# Reshaping a helical minibinder against MJ1205

The target was the UPF0058 protein MJ1205 from Methanococcales: MHKDELIQLHQLLIYLRKYIEKKYNCDNNEFKEYDELNIYPHHIHRTKAEHIYTIFLLSSIIAKILSDNGKIPRSVSNLLRVSGEKIKKEIQRKRCKIKNTNT

The starting design was a 92-residue minibinder: QEDTKELKKIYNRAARLLIRFFKSMAKKFGEDDKRVAKAMMILANAIVKIFREAKKEENKEGEEEEEEEEEEEEEEEEELEEELEELLEEEQ

Co-folded model of the target and the binder:
Amino acid sequence: MHKDELIQLHQLLIYLRKYIEKKYNCDNNEFKEYDELNIYPHHIHRTKAEHIYTIFLLSSIIAKILSDNGKIPRSVSNLLRVSGEKIKKEIQRKRCKIKNTNT
Amino acid sequence: QEDTKELKKIYNRAARLLIRFFKSMAKKFGEDDKRVAKAMMILANAIVKIFREAKKEENKEGEEEEEEEEEEEEEEEEELEEELEELLEEEQ
Repeated sequence: MHKDELIQLHQLLIYLRKYIEKKYNCDNNEFKEYDELNIYPHHIHRTKAEHIYTIFLLSSIIAKILSDNGKIPRSVSNLLRVSGEKIKKEIQRKRCKIKNTNT
Repeated sequence: QEDTKELKKIYNRAARLLIRFFKSMAKKFGEDDKRVAKAMMILANAIVKIFREAKKEENKEGEEEEEEEEEEEEEEEEELEEELEELLEEEQ
């Protein structure tokens, strides 16, 4: 999947977040972890893996809200979270490699 | 506030991007984990339904677009079903 397609999907999930927050009256704390990443669609300098992780994170939070409202099973959110953590670890591993080679 | 107007303009692309994303990720994780693939597709289907709800709320101001909406929904459901079947068959 191309990076520009990932960026578009990232933008769409942000709009979906706004709609869901309004529709379900959810607390902004649900998306605190995403907000702390400070990764946004207009950050075109971010890697594909960083955008992919962000998409997994947003999706897992949305899945949690939907499961809390009885729309989908709770296991969906849990499985997406596990998948996202694998990507997060891969990003962190690559950042350590880059830092070591710059010395 | 109610910035779903931009979603309406790219709704069909949004649904396609979401399905392609999760299909690609299910293959990439390559864990032969049917639960992960199924979970991704359950969420994708739920999000597509939410996009349709958001589109309908905007169309209440117009109403003349309901026929257009139904045609697009039918195409998207067929594509989603095909992609779901492909993902499940790959697990042989």

The site was a largely helical, hydrophobic surface with charged edges. The binder's first helix lay along target L9, L12 and Y15 and set its F21 among target M1, L6, L9, I52, I55 and F56. Its second helix ran from target V76, L79 and L80, past A63 and L66, to Y19 and K23.

All structures and shifts in binding described here were computed, not measured. Each step made its changes on the parent, meaning the best design up to that point, and was compared with it.

## Step 1: A39L + I50L + E63G

A39L + I50L + E63G was predicted to bind worse than the starting design, which remained the parent. Binder L39 reached only the target residues that alanine already touched, V76 and L79. Leucine at 50 traded target L16 for I20 and K23, and binder E57 lost its hydrogen bond to target Y19. Binder position 63 sat in a loop without steady contact. No single change could be blamed.

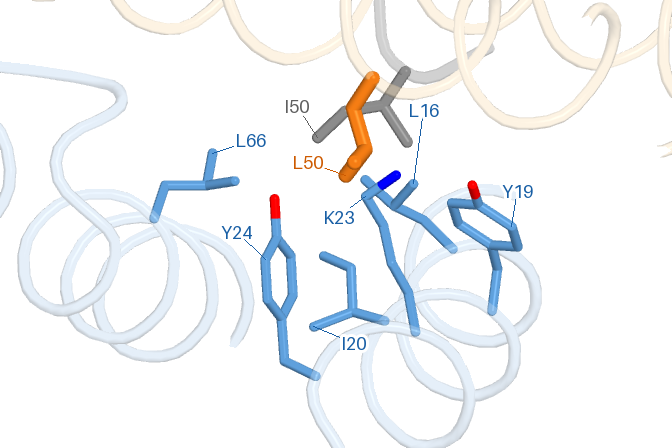
I50L, with the old side chain in gray, the new one in orange, and target L16, Y19, I20, K23, Y24 and L66 in blue. Here and below, any dashes link polar atoms that lie close in one sampled model; a bond that most other predictions lack is treated as absent in the text.

## Step 2: A39L + N59I

Predicted binding was weaker with A39L + N59I. Again the larger side chain at 39 found no new partner, while binder M40 lost target F56 and binder L43 lost target S59. Since binder position 59 made no steady contact, leucine at 39 may have wedged the second helix away from the surface.

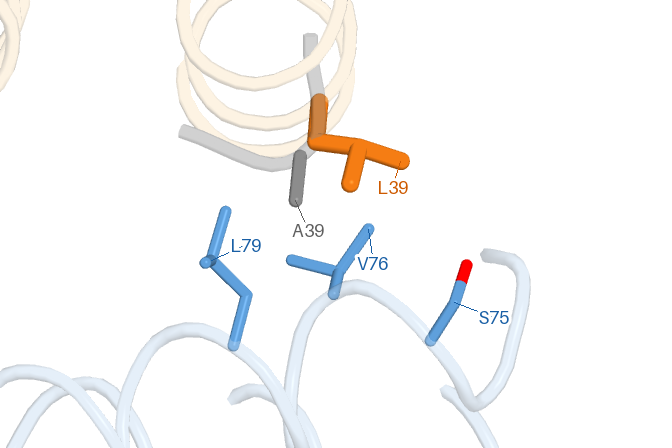
A39L beside target S75, V76 and L79.

## Step 3: I47L + E73V

I47L + E73V was predicted to bind better and became the parent. Leucine at 47, on the second helix, rested against target L16 as isoleucine had, and binder position 73, on the third, stayed out of the interface. Elsewhere the binder gained contacts with target L12 and Y15 but shed others. Moving the side-chain branch at 47 may have let the helices settle differently, though the contacts gave no clear explanation.

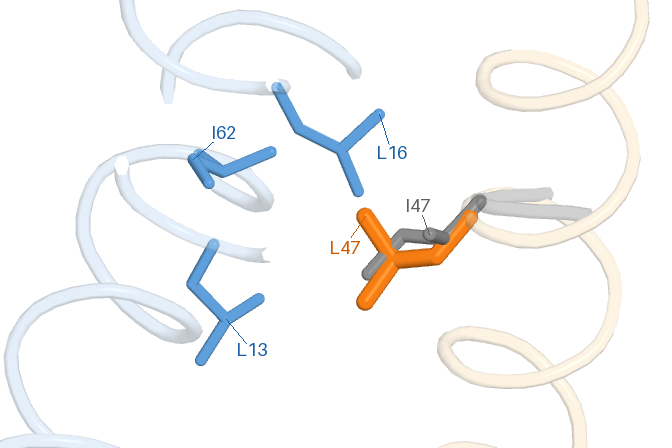
I47L near target L13, L16 and I62.

## Step 4: A14G + F51I

With A14G + F51I, predicted binding grew stronger, and both changes were kept. Glycine gave up most of alanine's contact with target L12, while isoleucine at 51 held target L12 and L16 but released Y15. Binder I10 now met target Y15, and binder Y11 met target L12. Trimming the two side chains plausibly let the first helix approach more closely, despite glycine's usual cost to a helix.

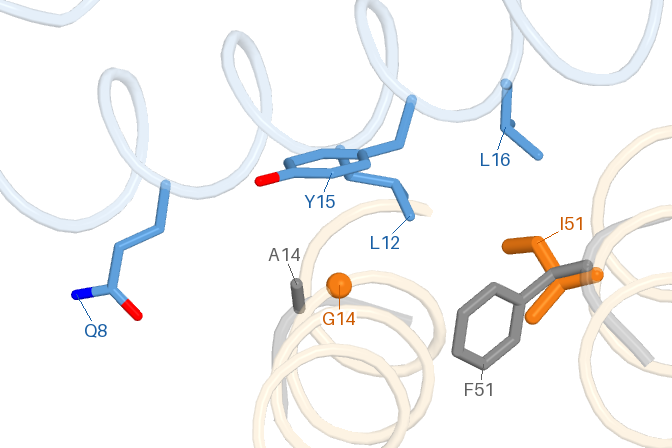
F51I and A14G with target Q8, L12, Y15 and L16.

## Step 5: L17I + L43F + L47M

L17I + L43F + L47M strengthened predicted binding and was carried forward. Phenylalanine at 43 kept target S59, A63 and L80 and added I62 and V76, as if the ring filled a hollow too broad for leucine. Flexible methionine at 47 settled against target I62 and L66, which the parent's leucine only grazed. Isoleucine at 17 added target L9. All three extended hydrophobic packing, so the credit could not be divided.

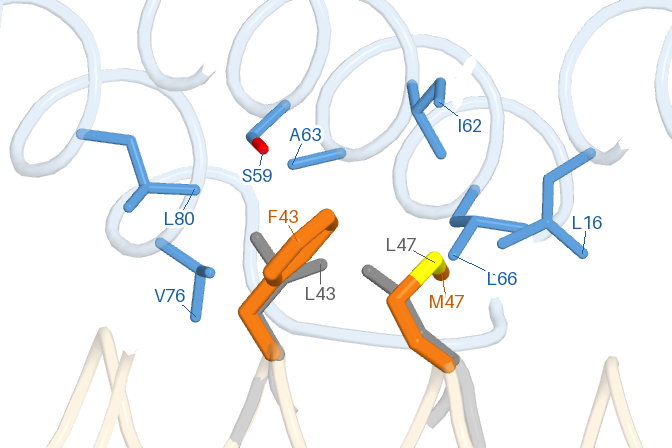
L43F and L47M among target L16, S59, I62, A63, L66, V76 and L80.

## Step 6: L7F + F43D

The L7F + F43D variant was predicted to bind worse and was dropped. Binder position 7 leaned on target Y15 with either side chain. Aspartate at 43 kept target V76 and L80 but lost S59, I62 and A63. The likely cost was twofold: empty space where the ring had been, and a carboxylate partly stripped of water in nonpolar surroundings.

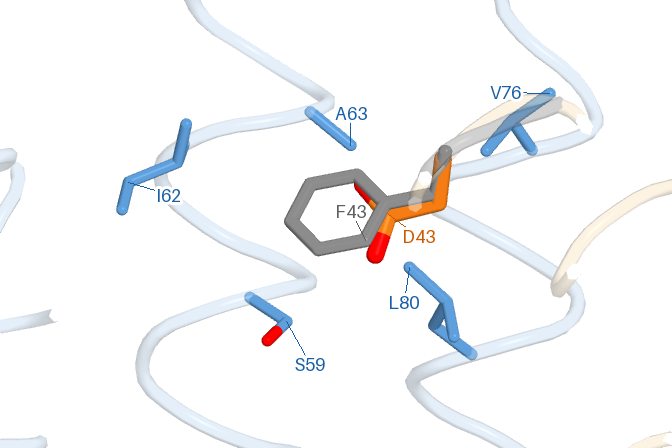
F43D with target S59, I62, A63, V76 and L80.

## Step 7: F22S + I50E

F22S + I50E gave weaker predicted binding, so the parent stood. Glutamate at 50 formed a salt bridge with target K23 and a hydrogen bond with Y24, but gave up packing against Y19. Serine at 22 removed a ring that had lightly brushed the target and may have supported the binder's own fold. New polar bonds, which compete with water, apparently did not repay the lost hydrophobic surface.

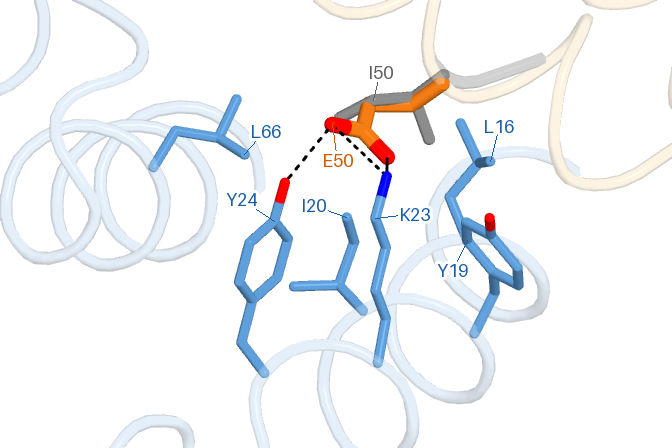
I50E among target L16, Y19, I20, K23, Y24 and L66.

## Step 8: M40K + A54L

Predicted binding weakened with M40K + A54L, and neither change was kept. Lysine at 40 still lay against target F56 and added a hydrogen bond to S83, but brought a charge beside a hydrophobic patch. Leucine at 54 stayed on target Y19, while binder E57 lost its hold on that ring, perhaps through crowding. Either change could have been responsible.

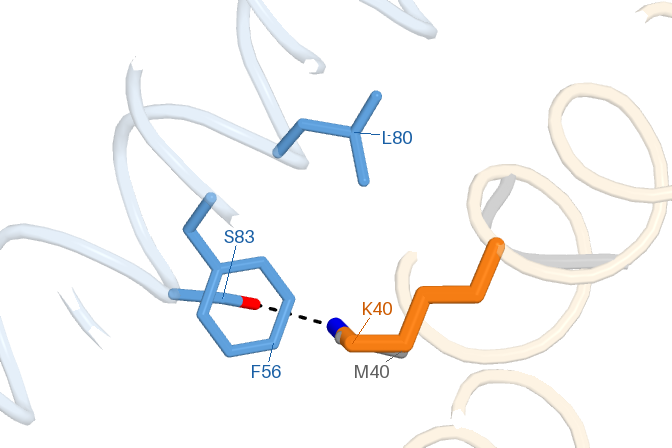
M40K beside target F56, L80 and S83.

## Step 9: K5R + K9N

K5R + K9N left predicted binding about the same, and the parent was retained. Neither position, early in the binder's first helix, touched the target steadily before or after. Binder R13 regained a hydrogen bond to target Q8 without evident benefit.

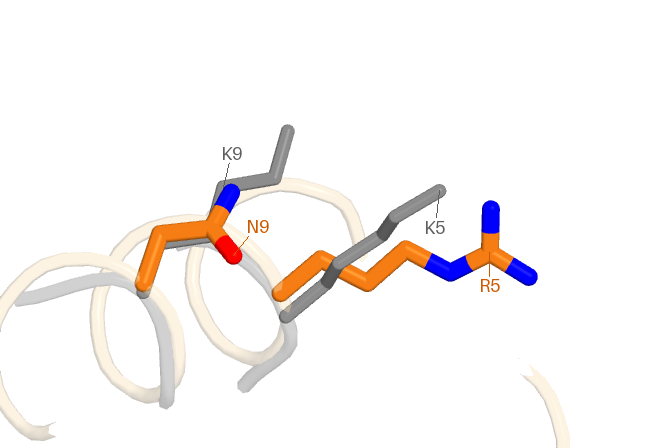
K5R and K9N, with no target residue near enough to be drawn.

## Step 10: F29Y + A54S

F29Y + A54S was predicted to bind worse and was set aside. Binder F29 had rested on target S83, K86 and I87, whereas tyrosine only skimmed I87, suggesting that its hydroxyl was poorly accommodated. Serine at 54 kept target Y19 and added Y15, but first-helix contacts around target L12 and Y15 shifted too, so the tyrosine may not have acted alone.

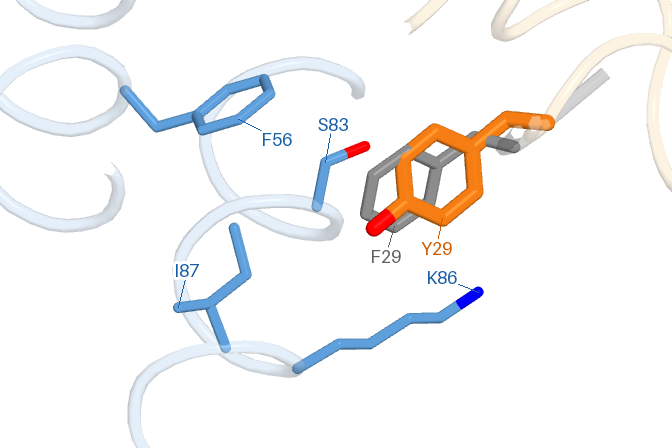
F29Y with target F56, S83, K86 and I87.

## Step 11: I10R + M40I + F43V

For I10R + M40I + F43V, predicted binding was weaker, leaving the parent in place. Arginine at 10 added target Q11, and isoleucine at 40 added target L80. Valine at 43, however, reached only target A63 and L80, losing S59, I62 and V76. The simplest reading was that this hollow needed bulk as well as hydrophobicity.

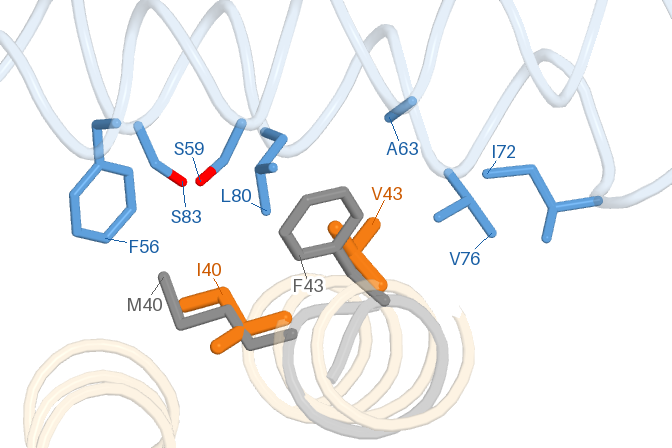
F43V and M40I among target F56, S59, A63, I72, V76, L80 and S83.

## Step 12: F21M + M40A

F21M + M40A was predicted to bind far worse and was discarded. Methionine at 21 kept most of the ring's partners, losing only target L9, but a thin chain probably filled that space less well. Alanine at 40 was too short to reach target F56. Binder L7 and I10 also came off target Y15, as though reducing two central side chains together had unsettled the wider interface.

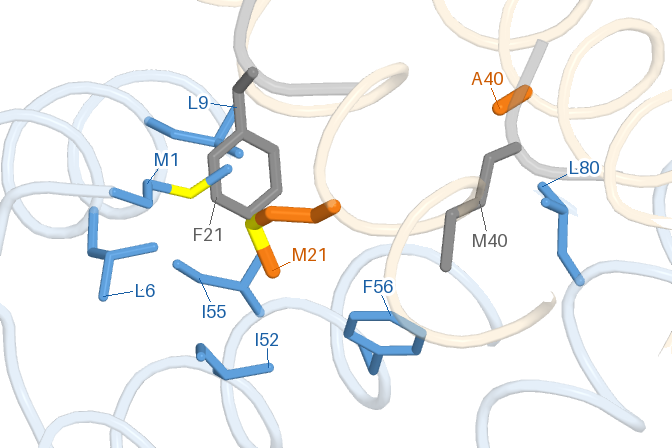
F21M and M40A, with the old binder superposed on the new pose, among target M1, L6, L9, I52, I55, F56 and L80.

## Step 13: Y11I + F21R + E53W

Predicted binding was far weaker with Y11I + F21R + E53W, and the parent stayed. The variant could not be placed reliably on the target, so its contacts were unknown. In the parent, Y11 touched target L12, E53 hardly engaged, and F21 occupied a hydrophobic pocket. Putting charged arginine there was the most plausible cause, though it was not tested alone.

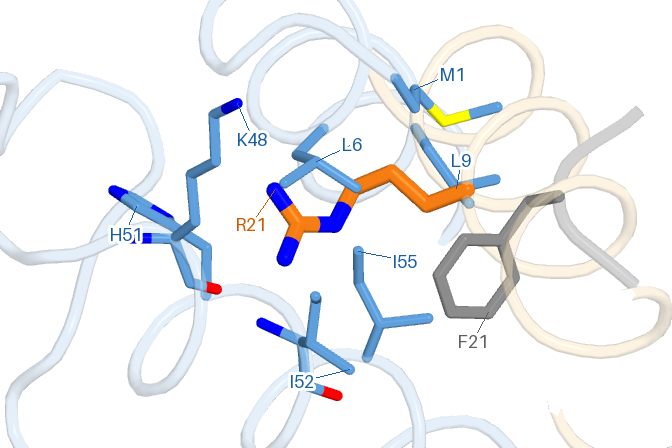
F21R, with the variant superposed on the parent's pose, near target M1, L6, L9, K48, H51, I52 and I55.

## Step 14: F21E + I50V

F21E + I50V weakened predicted binding and was not adopted. Of the ring's former partners, glutamate at 21 retained only target L9, and it sat close to the like charge of target E5. Valine at 50 exchanged target L66 for L16. An emptied pocket and charge repulsion seemed more likely explanations than that modest exchange.

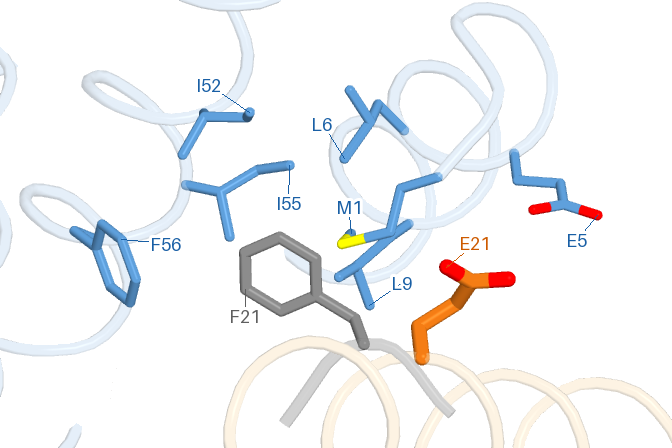
F21E with target M1, E5, L6, L9, I52, I55 and F56.

## Step 15: R35L + E57M

R35L + E57M made little difference to predicted binding and was not kept. Binder position 35 remained at the fringe of target L79. Methionine at 57 lost the hydrogen bond to target Y19 and the salt bridge to K23, but binder E53, a helical turn away, took up both. That handover may have masked any cost.

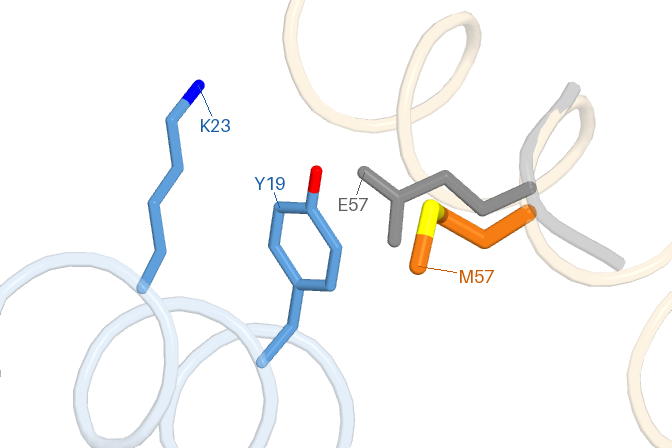
E57M beside target Y19 and K23.

## Step 16: T4V + V36A

With T4V + V36A, predicted binding was essentially unchanged, as was the choice of parent. Binder position 4 had no lasting contact, and position 36 only grazed target L79 and S83 as either valine or alanine. Binder R35 moved against target L79. The valine's extra methyl groups seemed dispensable at this edge.

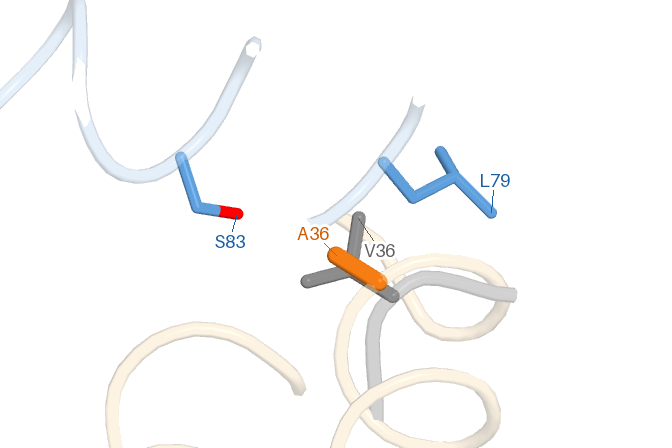
V36A near target L79 and S83.

## Step 17: Y11F + F43I

Y11F + F43I was predicted to bind worse and went no further. Isoleucine at 43, like valine before it, held only target A63 and L80. Phenylalanine at 11 also loosened the contact with target L12. Both may have contributed, but the result again fitted a preference for a broad ring at binder position 43.

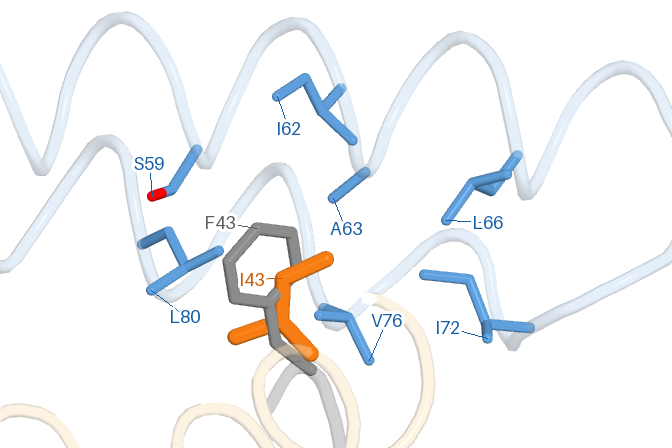
I43 replacing F43 in F43I, among target S59, I62, A63, L66, I72, V76 and L80.

## Step 18: G14F + F21M + E57V

Weaker predicted binding followed G14F + F21M + E57V, and the parent was retained. This time methionine at 21 lost target I52, I55 and F56, one whole wall of the pocket. Phenylalanine at 14 met target L12, but binder L7, I10 and Y11 lost their contacts, consistent with its bulk propping the helix away. Valine at 57 no longer engaged target Y19 or K23.

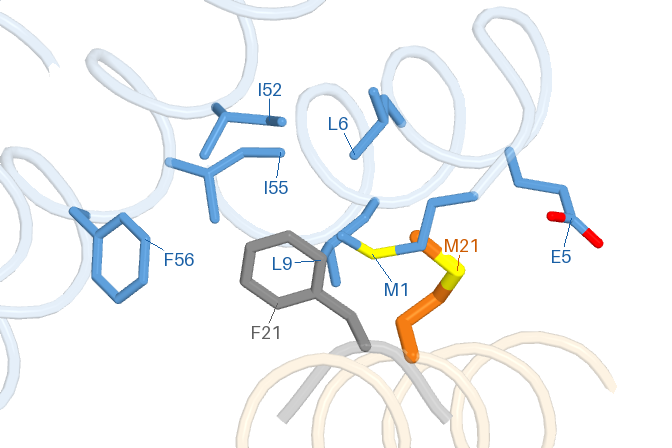
F21M with target M1, E5, L6, L9, I52, I55 and F56.

## Step 19: V36A + E57D

V36A + E57D was predicted to bind about as well as the parent and did not replace it. Alanine at 36 again stayed at the margin of target L79 and S83. The shorter aspartate at 57 kept its packing and hydrogen bond with target Y19 but lost the salt bridge to K23, suggesting that this bridge contributed little.

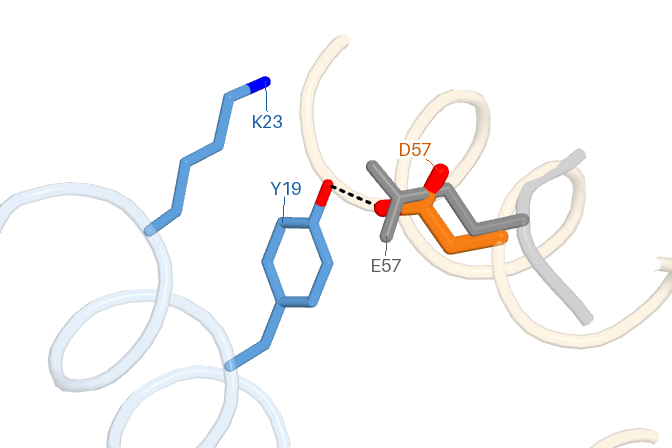
E57D beside target Y19 and K23.

## The final design: A14G + L17I + L43F + I47M + F51I + E73V

The best design came from step 5 and combined the changes of steps 3, 4 and 5, with position 47 passing through leucine to methionine. It was predicted to bind far better than the start, with a confidently modelled interface.

Its sequence was: QEDTKELKKIYNRGARILIRFFKSMAKKFGEDDKRVAKAMMIFANAMVKIIREAKKEENKEGEEEEEEEEEEVEEEEEELEEELEELLEEEQ

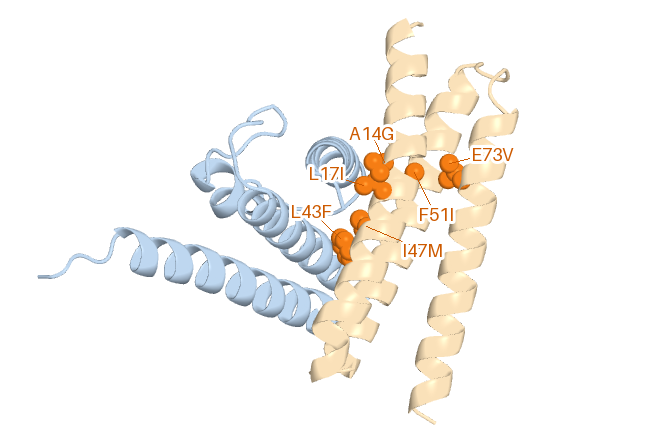
The whole final complex, with the target in pale blue, the binder in pale orange, and side chains that differ from the start as orange spheres.

## What this target wants from a binder

The predictions favored two aromatic anchors: binder F21 in the pocket of target M1, L6, L9, I52, I55 and F56, and binder F43 across target S59, I62, A63, V76 and L80. Every variant that replaced either ring was predicted to bind worse, although each carried other changes too.

Around these anchors, the favored binder side chains were hydrophobic: I17 by target L9, F29 on target I87, M40 on target F56, M47 on target I62 and L66, and I50 on target Y19, I20 and L66. Small residues appeared to suit the close approaches at binder positions 14 and 39, with G14 favored alongside I51, and neither variant that replaced binder A54 helped. At the rim, binder R20 and E57 paired with target E5 and K23, though position 57 tolerated some substitution.

The predictions argued against charged or aliphatic replacements for the two rings, extra bulk where the helices ran close to the target, and giving up hydrophobic packing for polar bonds at the edge.